Student: The target is the copper amine oxidase N-terminal domain-containing protein from Paenibacillus uliginis.

Target sequence: MWGWGGNKRFALGVPRNSIDGIVYTPQRMQTPINVTINGELLTSSFPSIMSNSQITIPLKDTAKALRAELVITPSSSDTAKTLYTIKHNQTSASFRINQLQGEVNGKKVTLSSPPYITPGAIMIPVSLLKQMGLEVTWNSKLSELSISSK

Starting minibinder: DDYRSYRRFIRALRRALRENGGTLTAAQLRRVLDDLLARGVDTPLIRFIRDLLDDGANVTFTGYDDDTIIMTFTYPDDDDIIRIEIDLTAQ

Modelled complex:
């Protein structure tokens, strides 16, 4: 599921988030988007998603494309408190799943949306990368997100 | 139960490391993870690591003797890494 072409992939009625197969509330459409990192298309088994004007991207593939170090520090008392740290150049950012508060270089920041887990993927808000000082640009005509490091 | 699954994962990993001199190959690590999943020990971290191995990542273990398990994952032709750091002092 790669970021080819615009948002028509998102209009295909992707299966709903339900625990027992029953949709309890209407679900907003999650729209896959194209992402380039330093001029190269981000390839992943997990699509980058736009929903409610918020963009989330797959952590593993993004870190690899940025040549960033990803450090995962599990909590022995509560796996929901696992700390995720991404290090790129001399900038270190950390976050926890389902938490809007993160840190960049030891300073607290508020994320635009909470990081979350899907089966096999950890999804992070692209705003975290912008807060780390990366250049983030959205092209609405191409439905394309561009991320550039220095 | 997530806590119990995490503890079982760490115990299995520590046992495997002890039995293999403080390190595991990617194949040995995958076997540990697959055995855990088969027994119903299922965490997002286990699945994340298995996905890295499915992608062909190599793994290196350090810190085994210092109340830490550090798994460093690298890909061929790429010096960038994913590191999973488990601090056993908080266990």
């Amino acid at each position: 599921m790669w970021g080819w072409g615009g948002n028509k992939r998102f209009a295909l009625g992707v299966p709903r988030n339900s625990i027992d197969g029953i949709v309890y509330t209407p679900q907003r459409m999650q729209t896959p988007i194209n992402v380039t990192i330093n001029g190269e298309l981000l390839t992943s088994s997990f699509p980058s998603i736009m929903s409610n004007s918020q963009i989330t991207i797959p952590l593993k593939d993004t870190a690899k494309a940025l040549r960033a170090e990803l450090v995962i520090t599990p909590s022995s008392s509560d796996t929901a408190k696992t700390l995720y740290t991404i290090k790129h150049n001399q900038t270190s950012a950390s976050f926890r799943i389902n938490q809007l508060q993160g840190e960049v270089n030891g300073k607290k920041v508020t994320l635009s949306s909470p990081p979350y887990i899907t089966p096999g993927a950890i999804m992070i808000p692209v705003s975290l990368l912008k807060q780390m000082g990366l250049e983030v640009t959205w092209n609405s005509k191409l439905s394309e997100l561009s991320i550039s490091s220095k | 139960d997530d806590y119990r699954s995490y503890r079982r994962f760490i115990r299995a990993l520590r046992r495997a490391l002890r039995e293999n001199g403080g390190t595991l190959t990617a194949a040995q690590l995958r076997r540990v993870l697959d055995d855990l999943l088969a027994r119903g020990v299922d965490t997002p971290l286990i699945r994340f690591i298995r996905d890295l191995l499915d992608d062909g990542a190599n793994v290196t273990f350090t810190g085994y003797d210092d109340d830490t398990i550090i798994m460093t994952f690298t890909y061929p032709d790429d010096d960038d890494i994913i590191r999973i750091e488990i601090d056993l002092t908080a266990q």

Tutor: All structures and binding effects here are computed, not measured.

Student: What happens with D51Y in the binder's third helix, together with I84M in its third strand?

Tutor: The starting design has no reliable placement on the target, so neither old residue has known partners. Predicted binding is weaker with the pair. The placement stays uncertain, leaving no contacts to explain why, and we keep the start.

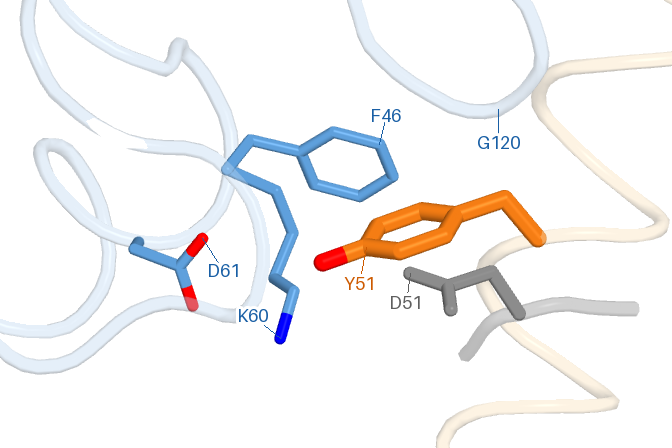
D51Y near target Phe46, Lys60, Asp61 and Gly120, with the old side chain gray, the new one orange and target residues blue. Dashes in these pictures mark polar contacts in a single prediction; the text counts only contacts that most of the models share.

Student: And D2R in the first helix, with A90I in the terminal loop?

Tutor: Again, the original contacts are unknown. This design is inferior by the score and also lacks a dependable pose, so both substitutions are dropped.

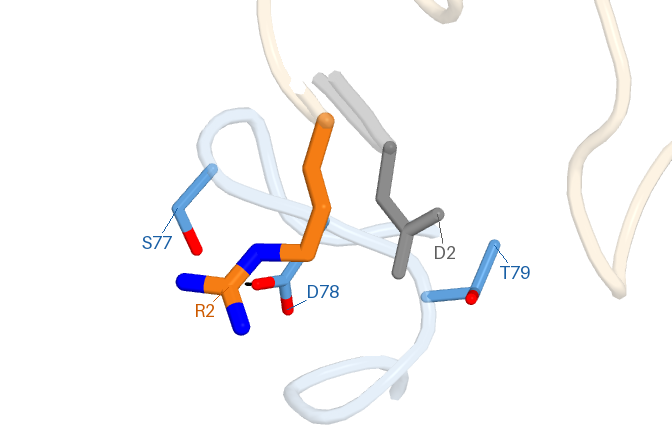
D2R with target Ser77, Asp78 and Thr79.

Student: What about Y3N, in the first helix?

Tutor: Tyr3 has no assignable partner either. With this substitution, predicted affinity increases greatly, and it becomes the working design. A credible pose appears, with Asn3 hydrogen bonding to target Thr79, including its backbone. A small amide may suit this polar loop better than a bulky ring.

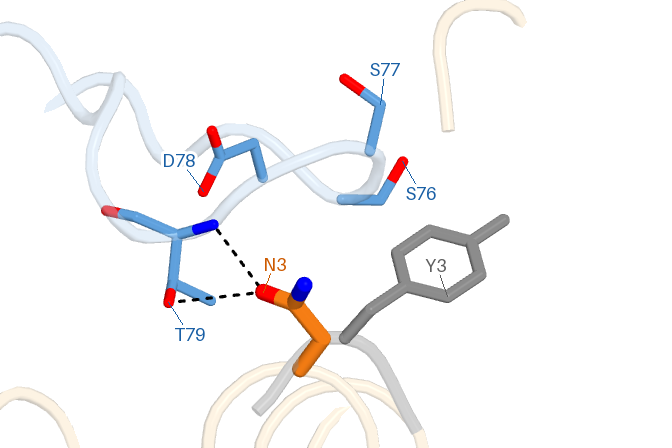
Y3N with target Ser76, Ser77, Asp78 and Thr79.

Student: How do T60N and A90D fare together?

Tutor: Binder Thr60, in the first strand, has no lasting target contact, while Ala90 grazes target Ser76. The result is expected to be a weaker binder and is discarded. Asn60 stays off the interface, Asp90 rests against Ser76 and hydrogen bonds to it, and binder Asp80 gains contact with target Arg67. These gains don't explain the decline.

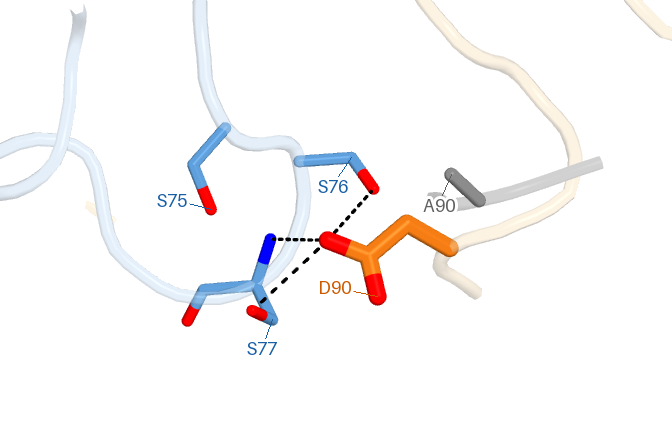
A90D with target Ser75, Ser76 and Ser77.

Student: Binder Leu45, in the third helix, lies against target Pro74. What does L45K do?

Tutor: Predicted binding is far weaker, and the pose becomes unreliable. Lysine probably puts a charge where a nonpolar side chain needs to meet the proline ring, and it may disturb the binder's own packing. Leucine stays.

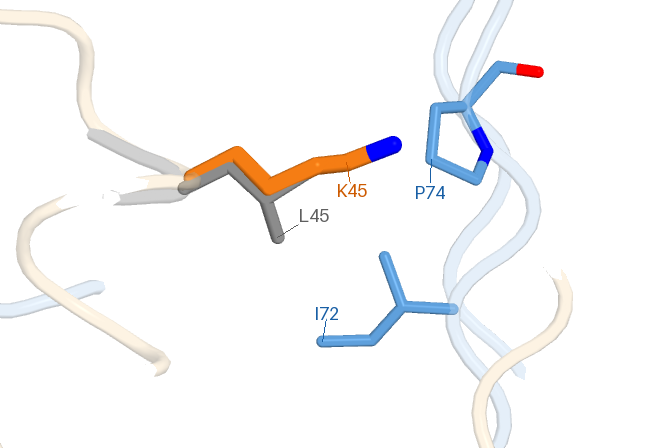
L45K laid onto the earlier design's pose, with target Ile72 and Pro74.

Student: And D80F? That loop aspartate sits against target Lys64.

Tutor: Predicted affinity increases, and Phe80 joins Asn3 in the working design. The ring contacts target Lys60, Ala63 and Lys64. Lysines have long hydrocarbon stems, so this charged helix plausibly offers a nonpolar resting place. Binder Asp55 also loses a like-charge approach to target Asp61.

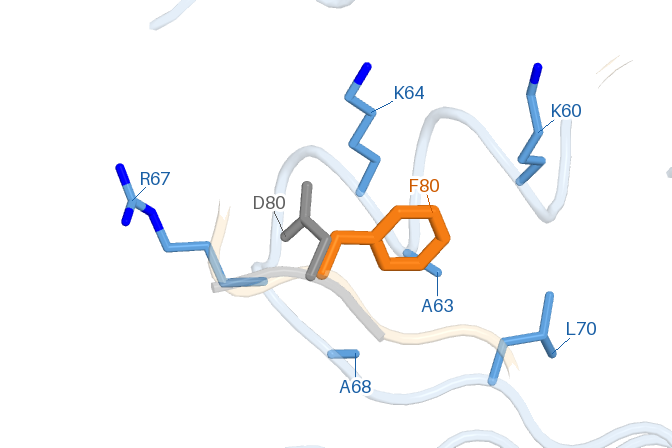
D80F with target Lys60, Ala63, Lys64, Arg67, Ala68 and Leu70.

Student: What about A90D by itself?

Tutor: Ala90 now makes a backbone hydrogen bond to target Ser76. Predicted binding is essentially unchanged, so alanine stays. Asp90 keeps that bond, which needs no particular side chain. This casts suspicion on T60N in the earlier pair, though the background differs.

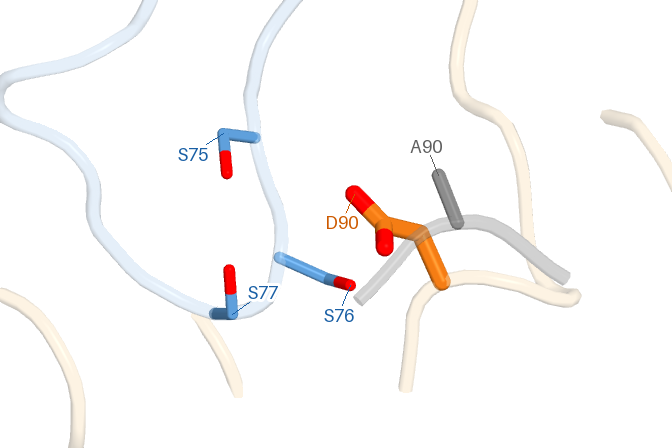
A90D with target Ser75, Ser76 and Ser77.

Student: Suppose we combine F80Y and I82L.

Tutor: Phe80 covers target Lys60, Ala63 and Lys64, while Ile82, in the third strand, meets Lys60 and Leu70. The combination is inferior by the score and is dropped. Tyr80 keeps Ala63 and Lys64 and reaches Ala68 and Leu70, while Leu82 keeps only Leu70. Both lose Lys60, which may be the cost, though neither can be blamed alone. Like charges also draw close: binder Asp55 to target Asp61, and binder Arg83 to target Lys87.

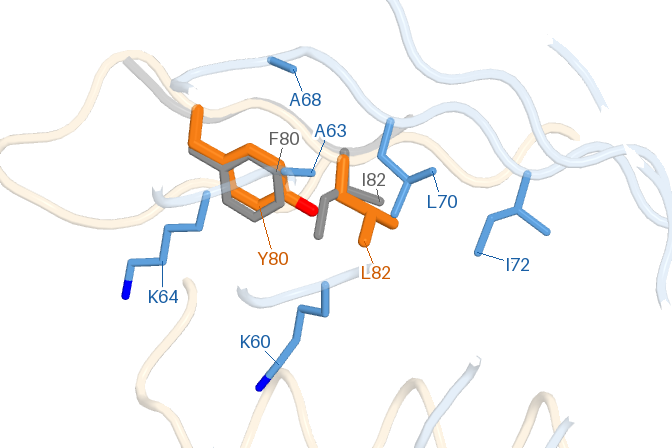
F80Y and I82L with target Lys60, Ala63, Lys64, Ala68, Leu70 and Ile72.

Student: Along that strand, binder Ile84 touches target Ile72 and Pro74. What follows from I84T?

Tutor: Predicted affinity decreases sharply, so isoleucine remains. Thr84 reaches Pro74 but loses Ile72. Threonine is branched like isoleucine, but smaller and polar, and its hydroxyl is probably ill suited to this hydrophobic patch.

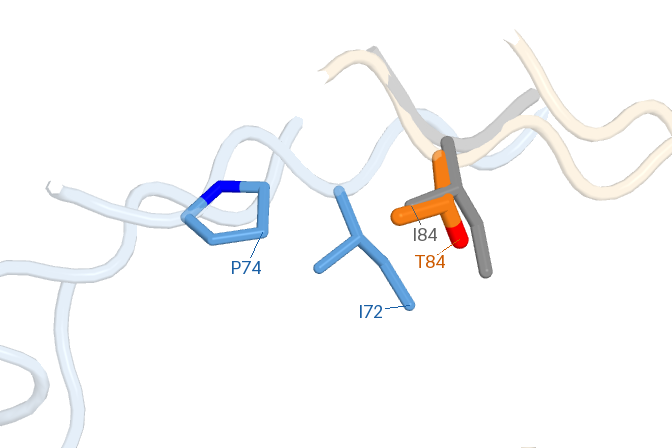
I84T with target Ile72 and Pro74.

Student: And I84V at the same site, paired with Y75Q?

Tutor: Besides Ile84's contacts, this involves binder Tyr75, a loop residue that brushes target Lys64. The design is about level by the score and isn't adopted. Gln75 has no persistent partner, while Val84 retains Ile72 and Pro74. Valine is about threonine's size, suggesting that polarity was the trouble, although the second substitution clouds the comparison. Elsewhere, Phe80 gains target Ala68, Arg83 nears target Lys87, and binder Asp51 loses its salt bridge to target Lys60.

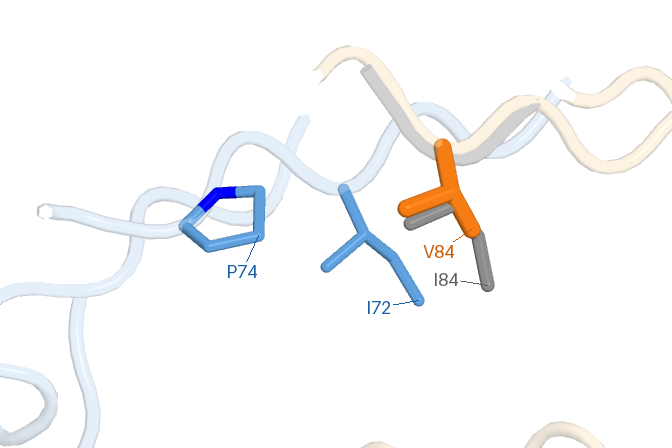
I84V with target Ile72 and Pro74.

Student: What does D78G do in the binder's loop?

Tutor: Asp78 only skims target Lys64 and Arg67. Predicted affinity holds about steady, and the working design stands. Gly78 has no regular target contact, so the aspartate probably adds little despite its positive neighbors.

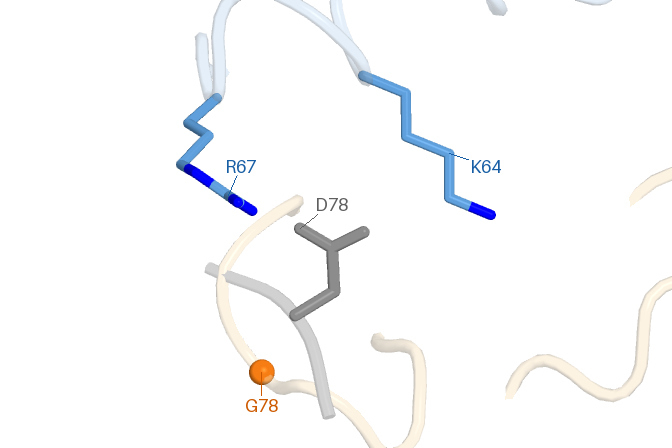
D78G with target Lys64 and Arg67.

Student: How about A90S, where alanine's backbone bonds to target Ser76?

Tutor: It is expected to bind about equally well, and Ala90 stays. Ser90 also hydrogen bonds to Ser76, apparently trading one polar contact for a comparable one.

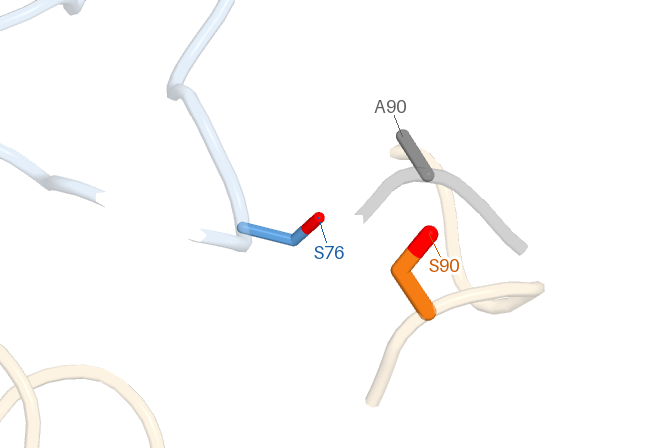
A90S with target Ser76, the old binder laid onto the new pose.

Student: What comes of L52V with D78S?

Tutor: Leu52, in the third helix, leans on target Lys60, and Asp78 has its light contacts with Lys64 and Arg67. Predicted binding is stronger, and both substitutions enter the working design. Val52 only grazes Lys60, and Ser78 grazes Arg67, but binder Phe48 gains target Leu70. The smaller valine may let the helix settle differently, though neither substitution is isolated. The Asp55–Asp61 and Arg83–Lys87 like-charge pairs return, so they don't rule out a gain.

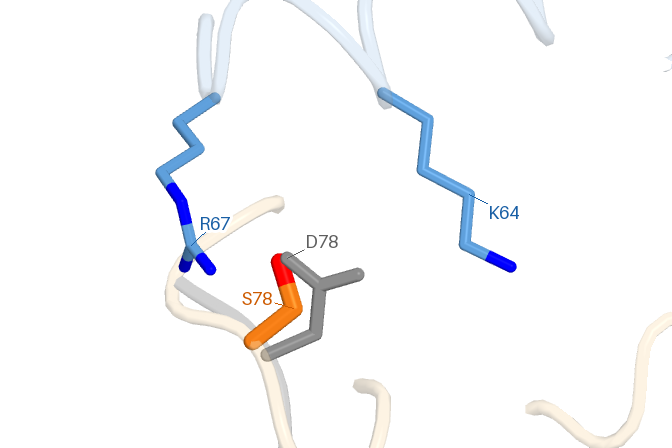
D78S with target Lys64 and Arg67.

Student: Binder Asp79, in that loop, forms a salt bridge with target Arg67. What about D79Q?

Tutor: Predicted affinity hardly moves, and aspartate is retained. Gln79 merely brushes Arg67 and Ala68, and binder Tyr6 loses contact with target Ser76. The bridge seems dispensable, perhaps because water competes for those charges.

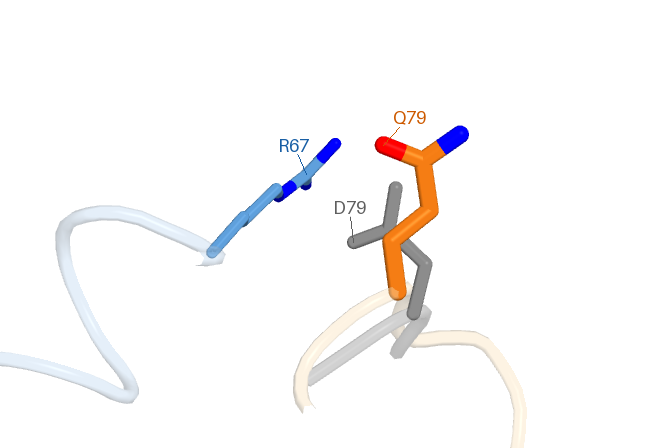
D79Q with target Arg67.

Student: And D2E, where the binder's aspartate lightly touches target Thr79?

Tutor: The designs are comparable by the score, so Asp2 stays. The longer Glu2 lies against Thr79 and hydrogen bonds to it, but an exposed bond may only replace one with water.

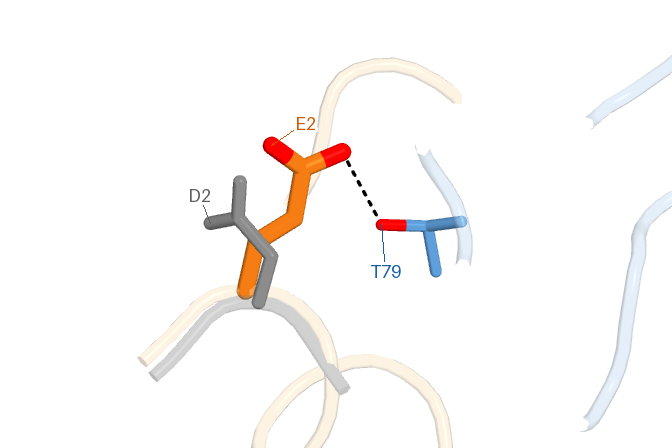
D2E with target Thr79.

Student: Which design is best overall?

Tutor: The one carrying Y3N, L52V, D78S and D80F. It has a confidently modelled interface and is expected to be a much stronger binder than the start.

Final sequence: DDNRSYRRFIRALRRALRENGGTLTAAQLRRVLDDLLARGVDTPLIRFIRDVLDDGANVTFTGYDDDTIIMTFTYPDSDFIIRIEIDLTAQ

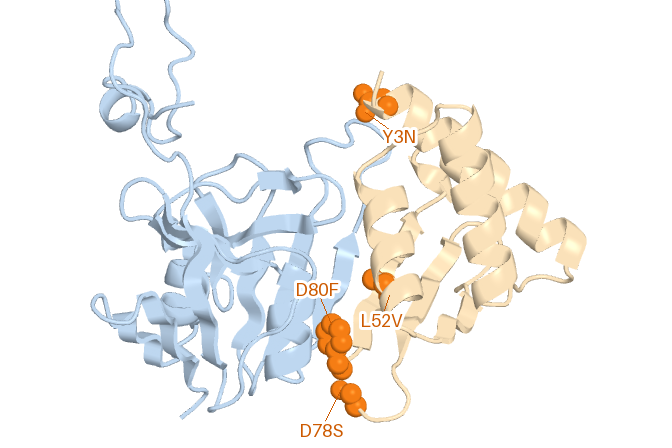
The final complex, with the target pale blue, the binder pale orange and side chains that differ from the start as orange spheres.

Student: So what does this target want from a binder?

Tutor: The predictions favor a strand that pairs with the target's own, with hydrophobic side chains alongside. Binder Ile81, Arg83 and Glu85 make backbone hydrogen bonds to target Leu70 and Ile72. Binder Phe48, Ile82, Ile84 and Ile86 cover the patch formed by Leu70, Ile72 and Pro74, while Pro44 meets target Ile117.

On either side, they favor asparagine at binder position 3 for the target's Thr79 loop, and phenylalanine at 80 for the helix around Ala63. Binder Asp51 and Asp55 form salt bridges with that helix's lysines, and Arg83 with target Glu69, though their individual worth is untested.

They argue against lysine at binder position 45, threonine at 84, and tyrosine at 80 combined with leucine at 82. Adjusting polar contacts at 2, 78, 79 or 90 alone brings little predicted change, so preserving the nonpolar contacts around target Ile72 and Pro74 comes first.